Client: How does a small helical protein grip a site where exposed greasy side chains sit among lysines and arginines? My target is a thioredoxin-dependent peroxiredoxin from Thermoprotei: MQCVEEGSLAPDFELADQDGKIFRLSSMRGKYVVLYFYPKAMTRGCTIEAIEFRDSYQKILSLGAVVVGVSKDSIDSIKKFSQKYGLPFTLLSDPEGVVIKQYCVQGPFGLARRVTFLIDDKGIVRKKWNKVNPLGHAMEVIKEIEALRGG

The starting design is a 75-residue minibinder: DEEREERFIREFRRIFAESDDEEEFNERTYRLFVRFLARFPSERVLGRHLALFRALDEEEYARRLEREYRRRFGR

Predicted structure:
């Protein structure tokens, strides 16, 4: 099985977001995509990670990037998560784990591991954080986007 | 026992889908793991169960599970 690595084209997919609207990754060409996977909505690490992305989101947008989170949670669960913490970015529901498996980020019991891919405006994976620490991660991502766009 | 493993997986999926609260999810998951390990003690299965709690940043639940396993089936 070929895993998703830096320098490769990010595999395309469709998933429903927290409002039931279909998201397609290939529709994001022209923007950087911070595609992050997390194990379960409402848990401590996942909440810290989401809040840090929320608090940094205006900066991320100003750099021409969007944040997209993926977990095995249902649409209803990611909607509750988004509403509770005022998350301004897209959360996607992968209850069958198809995209999680496609991206080789399957962890214990089929839940997503905490992995982030930075995908550029042409759909190429520029950076993979294969073992994310939620604390400070949004700043790590911002620094990488700045380096790629400013450098 | 395939039937037992299927019931275990279905029960975990049910806990995952039903729990809207972090503590409820962790406690129900912990009880399920203890029950499964009591029936089928295994260092490999323990390791898999610990890995889940660690992936969720629930180190205290991981330590609790390991202590309970060692108490019952101690090396």
């Amino acid at each position: 099985m070929q895993c998703v690595e830096e320098g490769s084209l990010a595999p395309d997919f469709e998933l429903a977001d927290q409002d039931g609207k279909i998201f397609r990754l290939s529709s994001m060409r022209g923007k950087y995509v911070v595609l992050y996977f997390y194990p379960k909505a409402m848990t401590r690490g996942c909440t810290i990670e989401a809040i840090e992305f929320r608090d940094s989101y205006q900066k991320i947008l100003s750099l021409g990037a969007v944040v997209v989170g993926v977990s095995k949670d249902s649409i209803d669960s990611i909607k509750k998560f988004s509403q509770k913490y005022g998350l301004p970015f897209t959360l996607l529901s992968d209850p069958e784990g198809v995209v999680i498996k496609q991206y080789c980020v399957q962890g214990p019991f089929g839940l997503a591991r905490r992995v982030t891919f930075l995908i550029d405006d042409k759909g190429i994976v520029r950076k993979k954080w294969n073992k994310v620490n939620p604390l400070g991660h949004a700043m790590e991502v911002i620094k990488e986007i700045e380096a790629l766009r400013g450098g | 026992d395939e039937e037992r493993e299927e019931r275990f997986i279905r029960e975990f999926r049910r806990i995952f889908a039903e729990s809207d609260d972090e503590e409820e999810f962790n406690e129900r998951t912990y009880r399920l793991f203890v029950r499964f390990l009591a029936r089928f003690p295994s260092e490999r299965v323990l390791g898999r169960h610990l890995a889940l709690f660690r992936a969720l940043d629930e180190e205290e639940y991981a330590r609790r599970l390991e202590r309970e396993y060692r108490r019952r089936f101690g090396r």

Consultant: It has to cover the nonpolar patch while giving the nearby charges suitable partners. The structures here are models, and every effect on binding that I describe is computed, not measured.

In the starting model, the target's F109 is surrounded by the binder's F8, I9, F12, F33, R48, H49 and L52. The binder's F16 lies against the target's K40, K72, D73 and L111. Binder acids D20, D57 and E58 pair with the target's K80, R114 and R44, respectively. Each step edits the template, meaning the best binder so far.

Client: What happens with F8W, D20G, E22L and L52Y?

Consultant: The variant scores far below the starting design, which remains the template. No reliable binding pose emerges, so its contacts are unknown. It puts larger rings at two positions beside the target's F109 and removes acids near K80 and R44. Crowding and lost charge pairing are both plausible causes.

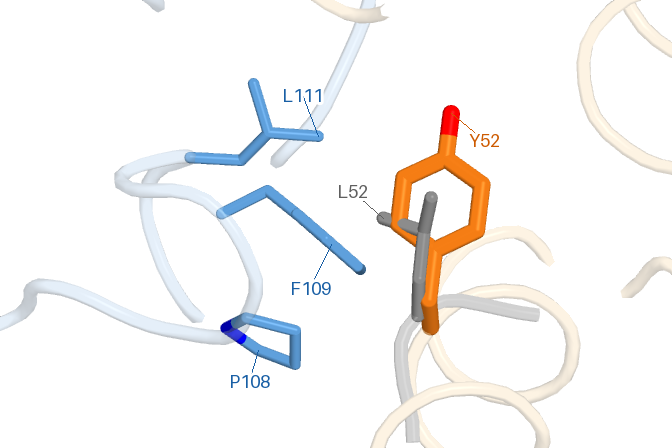
L52Y is shown near the target's P108, F109 and L111, with the old side chain gray, the new one orange and target residues blue. These views use one predicted model apiece and draw its polar contacts as dashes; the discussion ignores those that don't recur across predictions.

Client: And F8L, S19N, A55T and D57E?

Consultant: The predicted effect is positive, and this becomes the template. L8 still touches the target's F109, and N19 keeps the backbone hydrogen bond to K40. T55 reaches the target's P39 as well as P108, while the longer E57 keeps the R114 salt bridge but leaves G45. The binder's F12 and L52 gain contact with L111, and L56 loses P39. Better nonpolar coverage may help, though no single edit can take the credit.

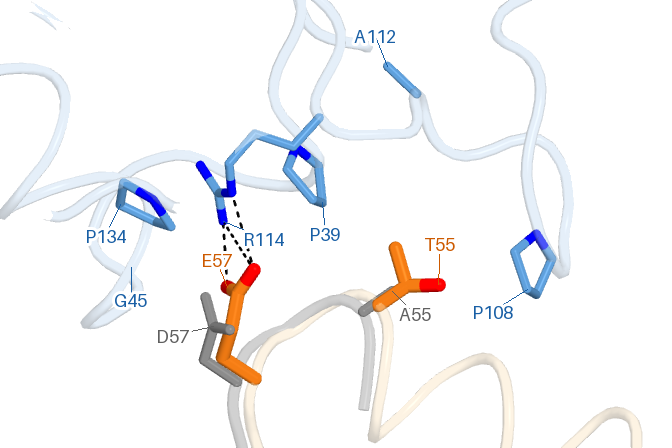
D57E and A55T are shown with the target's P39, G45, P108 and R114.

Client: How about R13D with F16Y, both in the first helix?

Consultant: Together they are expected to enhance affinity, and both are carried forward. R13 holds a positive charge near the target's K72; aspartate presumably relieves that repulsion, although it makes little direct contact. Y16 keeps the phenylalanine's contacts and adds a hydrogen bond to the backbone of the target's P39. The binder's L52 slips off L111.

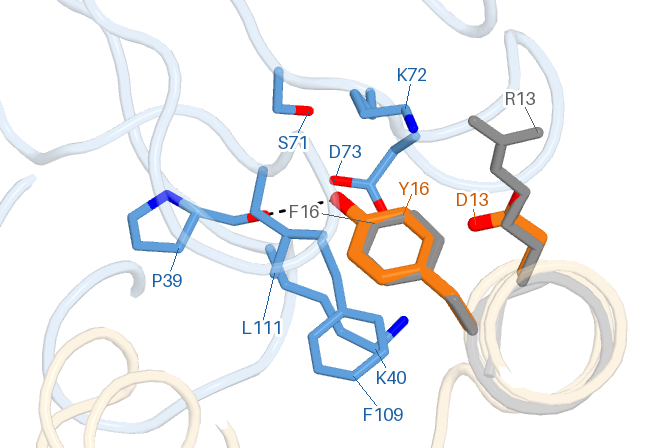
F16Y and R13D are shown among the target's P39, K40, K72, D73 and L111.

Client: What do L8W, Y16N, T55F and E57T do?

Consultant: Their predicted effect is strongly negative, so the template stays. N16 hydrogen-bonds to the target's K40 but gives up the ring's contacts with K72, D73 and L111, and its bond to P39. T57 loses the R114 salt bridge. W8 still meets F109, F55 spreads across more of the target, and D13 pairs with K72, but these apparently cannot make up for the losses.

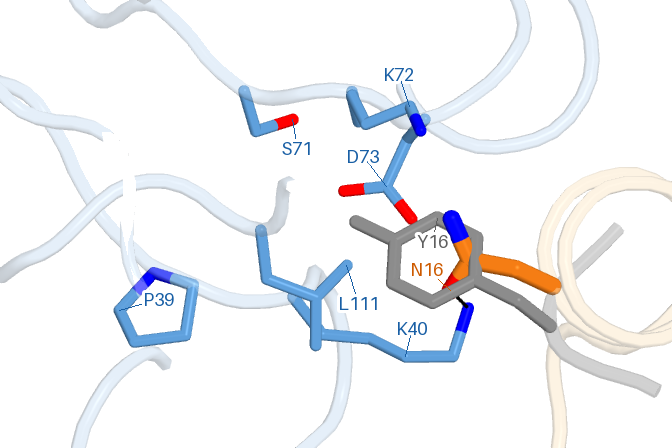
Y16N is shown with the target's P39, K40, K72, D73 and L111.

Client: Suppose the edits are D20L, F25A, L52D and L56M.

Consultant: That set scores far below the template and has no dependable pose. In the template, D20 bonds to the target's S77 and K80, F25 rests on K40, and L52 covers P108 and F109, while L56 only grazes the surface. Stripping away the first two side chains' interactions and putting a charge against the greasy patch could each be costly.

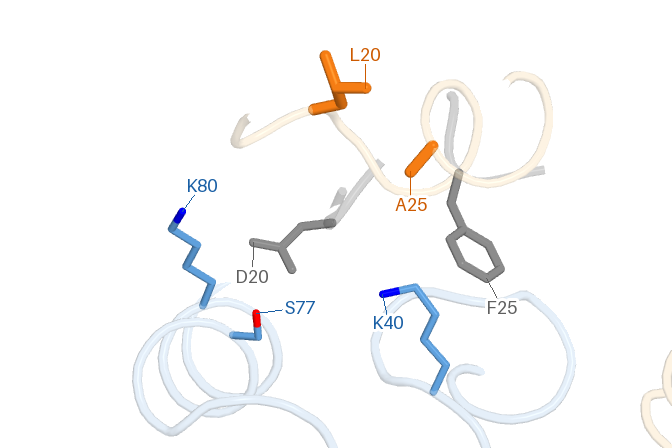
D20L and F25A, laid onto the template's pose, are shown with the target's K40, S77 and K80.

Client: What about Y16Q, N19D, E22F and A51I?

Consultant: These are expected to reduce affinity sharply, and the model cannot place the binder with confidence. The edits remove the ring lying against the target's K40 and the acid beside R44. They also add charge at 19 and bulk near the target's P108. I suspect the lost ring, but cannot separate it from the rest.

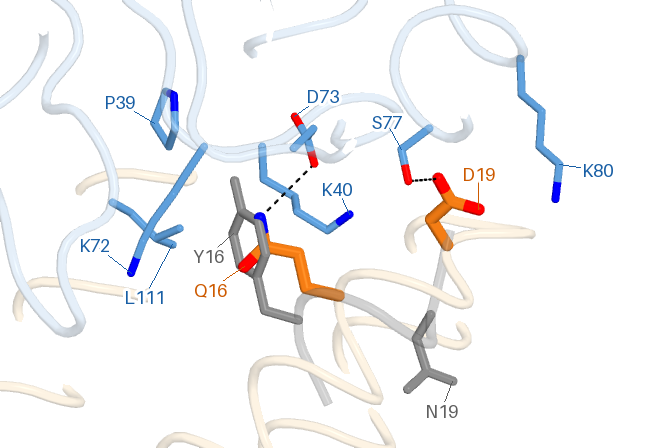
Y16Q and N19D are shown with the target's P39, K40, K72, D73 and K80.

Client: And E22R with F25Y, in the second helix?

Consultant: The predicted effect is large and negative. R22 still lies against the target's T43 and R44, but loses glutamate's hydrogen bond to the R44 backbone and brings like charges together. Y25 rests on K40 just as phenylalanine does. The charge reversal is therefore the likelier cause, though the hydroxyl is not tested alone.

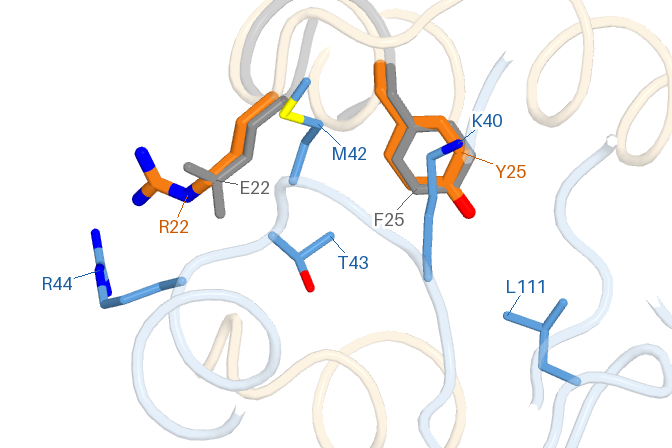
E22R and F25Y are shown beside the target's K40, T43 and R44.

Client: What comes of A51G and R75Q?

Consultant: The pair scores about level with the template, which is kept. Alanine and glycine at 51 both merely brush the target's P108, and the binder's last residue has no lasting target contact in either form. Little changes at the interface, which fits the result.

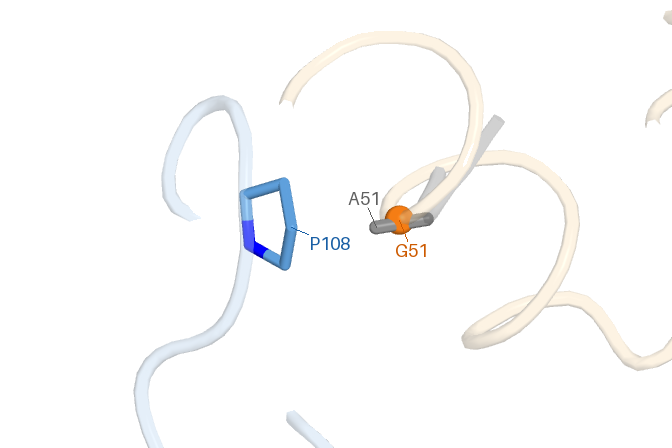
A51G is shown next to the target's P108.

Client: How does the step with F33L, L52M, E57Q and E58P fare?

Consultant: It scores far below the template, with no trustworthy pose. F33 and L52 both border the target's F109, while E57 and E58 pair with R114 and R44. Removing both acids while reshaping the nonpolar contact may be too much, and proline could also distort the binder's loop.

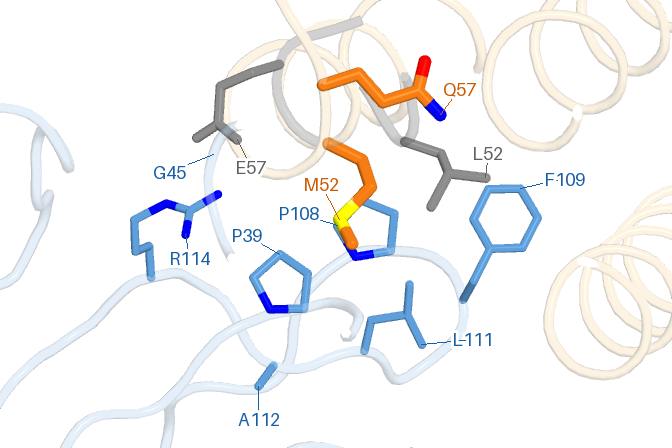
L52M and E57Q are shown with the target's P108, F109, L111 and R114.

Client: What about Y16R, D20E, E22F and L52H?

Consultant: A steep reduction in affinity is expected. R16 bonds to the backbone of the target's K72, but sets a positive charge beside that lysine and abandons tyrosine's packing. E20 keeps the K80 salt bridge without the bond to S77. F22 shifts from R44 toward the target's M42, and H52 touches F109 but no longer P108. The damage may well be shared.

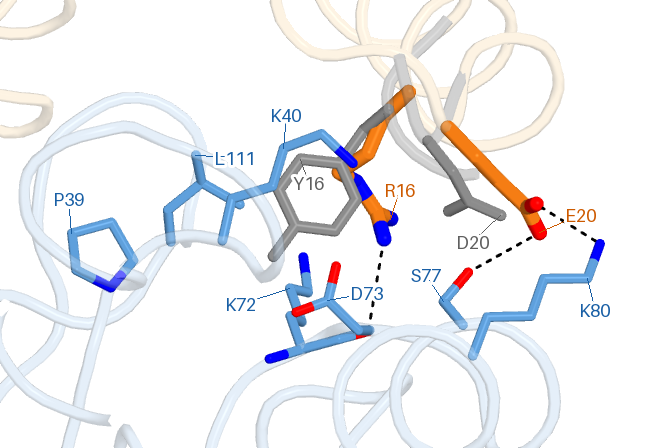
Y16R and D20E are shown with the target's K40, K72, D73, S77 and K80.

Client: And I9A with Y16F?

Consultant: The predicted effect is about neutral, and the template stands. A9 all but leaves the target's F109. F16 loses the hydrogen bond to P39 but keeps the ring's packing, while the binder's L52 and T55 regain L111 and P108. Unless the effects cancel, neither the isoleucine's bulk nor the hydroxyl matters much. That suggests R13D may supply much of the gain from its step.

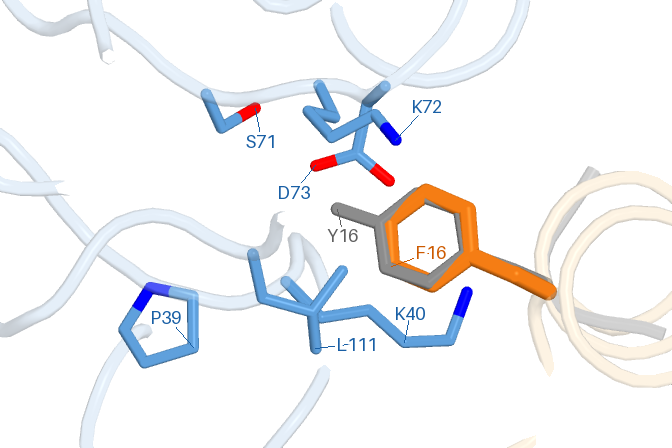
Y16F is shown among the target's P39, K40, K72, D73 and L111.

Client: What do you make of F12D and R48Y?

Consultant: They score far below the template, and no convincing pose is found. F12 normally covers the target's F109 and L111, and R48 also leans on F109. An aspartate at 12 would trade a broad nonpolar contact for a charge that is costly to bury, though this pair alone cannot settle the blame.

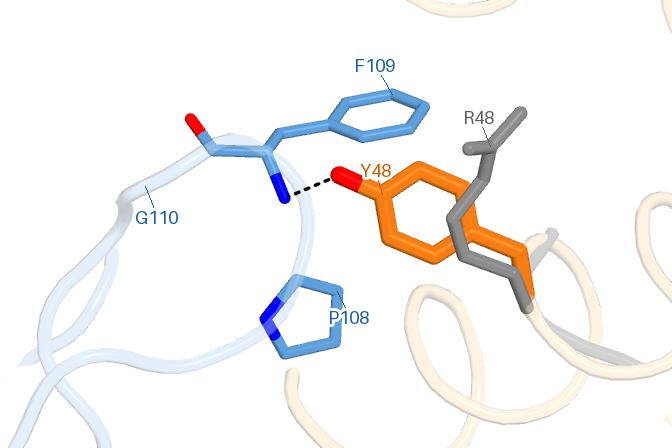
R48Y is shown with the target's P108, F109 and G110.

Client: What happens with F12Y, Y16F, F33Y and E58L?

Consultant: Affinity is expected to fall a long way. Y12 and Y33 still touch the target's F109, but Y12 loses L111 and the binder's L8 comes off F109. F16 keeps its packing, yet the backbone bonds from 16 and 19 to the target's K40 disappear. L58 gives up the R44 salt bridge. Since Y16F is tolerated alongside I9A, the new hydroxyls or the missing acid look more responsible.

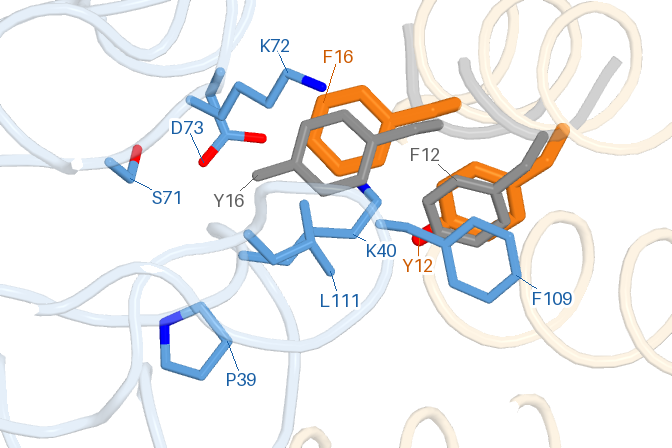
Y16F and F12Y are shown with the target's K40, K72, F109 and L111.

Client: And R48Y paired with E58W?

Consultant: The predicted effect is negative. Y48 adds contact with the target's P108 and a hydrogen bond to the F109 backbone, but W58 only skims T43 and R44, so the lost salt bridge may outweigh those gains. Because a pose survives with Y48 here, F12D looks like the main problem in the earlier pairing.

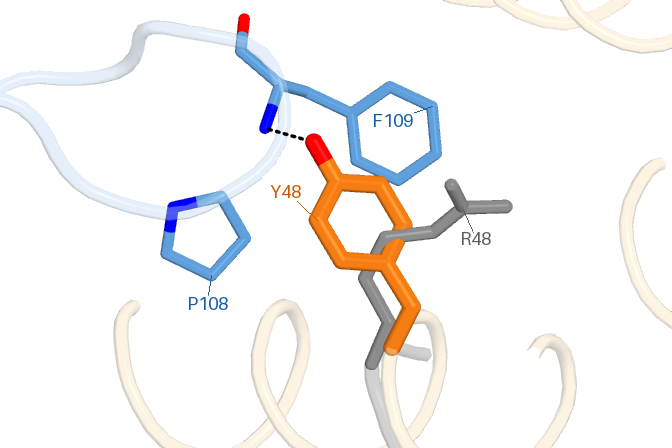
R48Y is shown against the target's P108 and F109.

Client: How about F33Q, R48M, T55V and E58Y?

Consultant: This scores below the template. Q33 leaves the target's F109, and M48 hardly reaches it. V55 moves from the target's P39 to P108 and R113. Y58 replaces its salt bridge with packing on T43 and R44 and a backbone bond, while the binder's E22 loses its packing there. New contacts appear elsewhere, but seemingly do not repay the thinner cover on F109 and the lost charge pair.

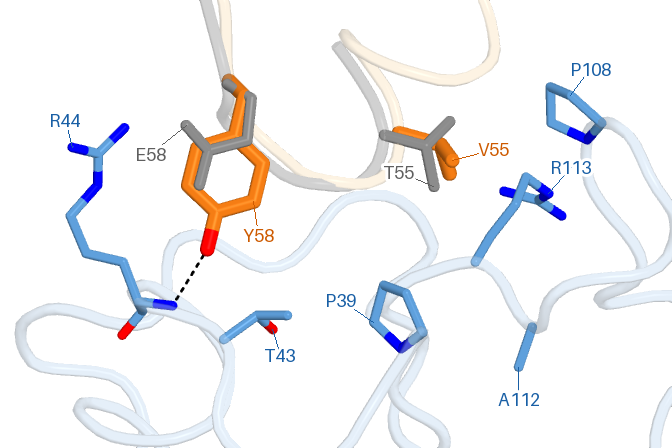
T55V and E58Y are shown with the target's P39, T43, R44, P108 and R113.

Client: What do L8Y and I9F do?

Consultant: They are expected to reduce affinity. Both original side chains touch the target's F109; afterwards F9 does, but Y8 has no stable contact. Larger rings here evidently add no coverage and may fit less well.

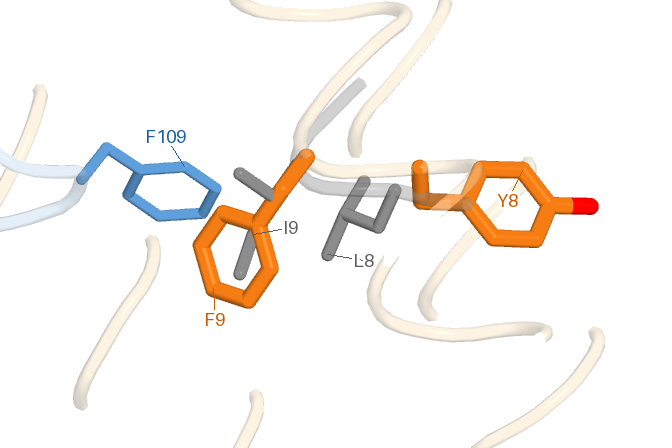
I9F and L8Y are shown near the target's F109.

Client: And I9A, V45L, H49M and L52A?

Consultant: The variant scores above the template and replaces it. M49 and A52 both touch the target's F109, A9 scarcely does, and the binder's residue 45 stays off the interface. A52 gives up P108, which A51 takes over, and R48 leaves F109. Meanwhile D13 forms a salt bridge with the target's K72, and Y16 a hydrogen bond to D73. Smaller side chains and a flexible methionine may let the binder settle better, but their contributions are not separated.

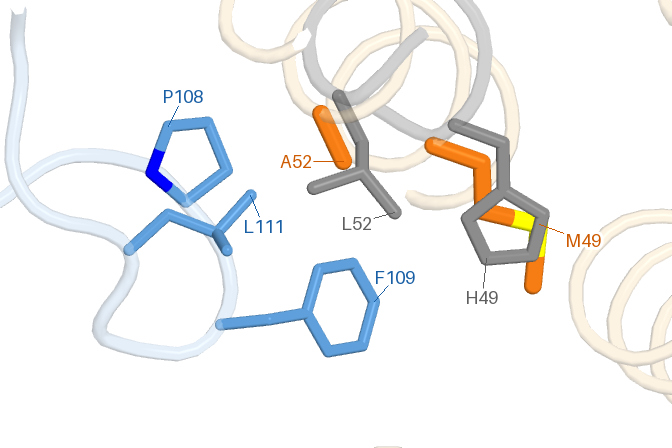
L52A and H49M are shown with the target's P108, F109 and L111.

Client: Which design comes out best overall?

Consultant: That one, which scores far above the start and has a confidently predicted interface. It carries F8L, I9A, R13D, F16Y, S19N, V45L, H49M, L52A, A55T and D57E: DEEREERLAREFDRIYAENDDEEEFNERTYRLFVRFLARFPSERLLGRMLAAFRTLEEEEYARRLEREYRRRFGR

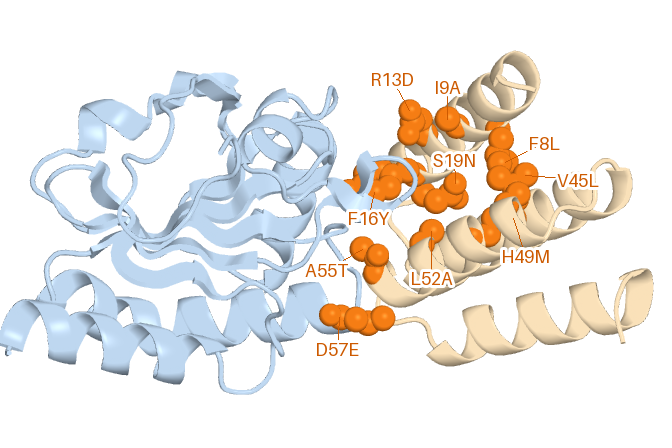
The whole final complex is shown with the target pale blue, the binder pale orange and side chains that differ from the start as orange spheres.

Client: So what does this target want from a binder?

Consultant: The predictions favor a nonpolar cradle for the target's F109, built from the binder's F12 and F33 with L8, M49 and A52. Small residues suffice at 9 and 52, and T55 and L56 extend the cover over the target's P39 and L111. They also favor a ring at binder position 16, tyrosine or phenylalanine, lying against the target's K40, K72, D73 and L111, with F25 also on K40.

Around the rim, they favor acids facing the target's positive charges: D13 for K72, D20 for K80, E22 for R44 and E57 for R114. E58 seems worth keeping too, since every variant replacing it scores lower, although E22 holds the R44 salt bridge in the final model.

Most evidence comes from combined edits, so the cautions are inferences. The predictions disfavor positive charge beside the target's K72 or R44, loss of the ring at 16, charged or polar replacements at 12 and 33, and larger rings crowded around F109.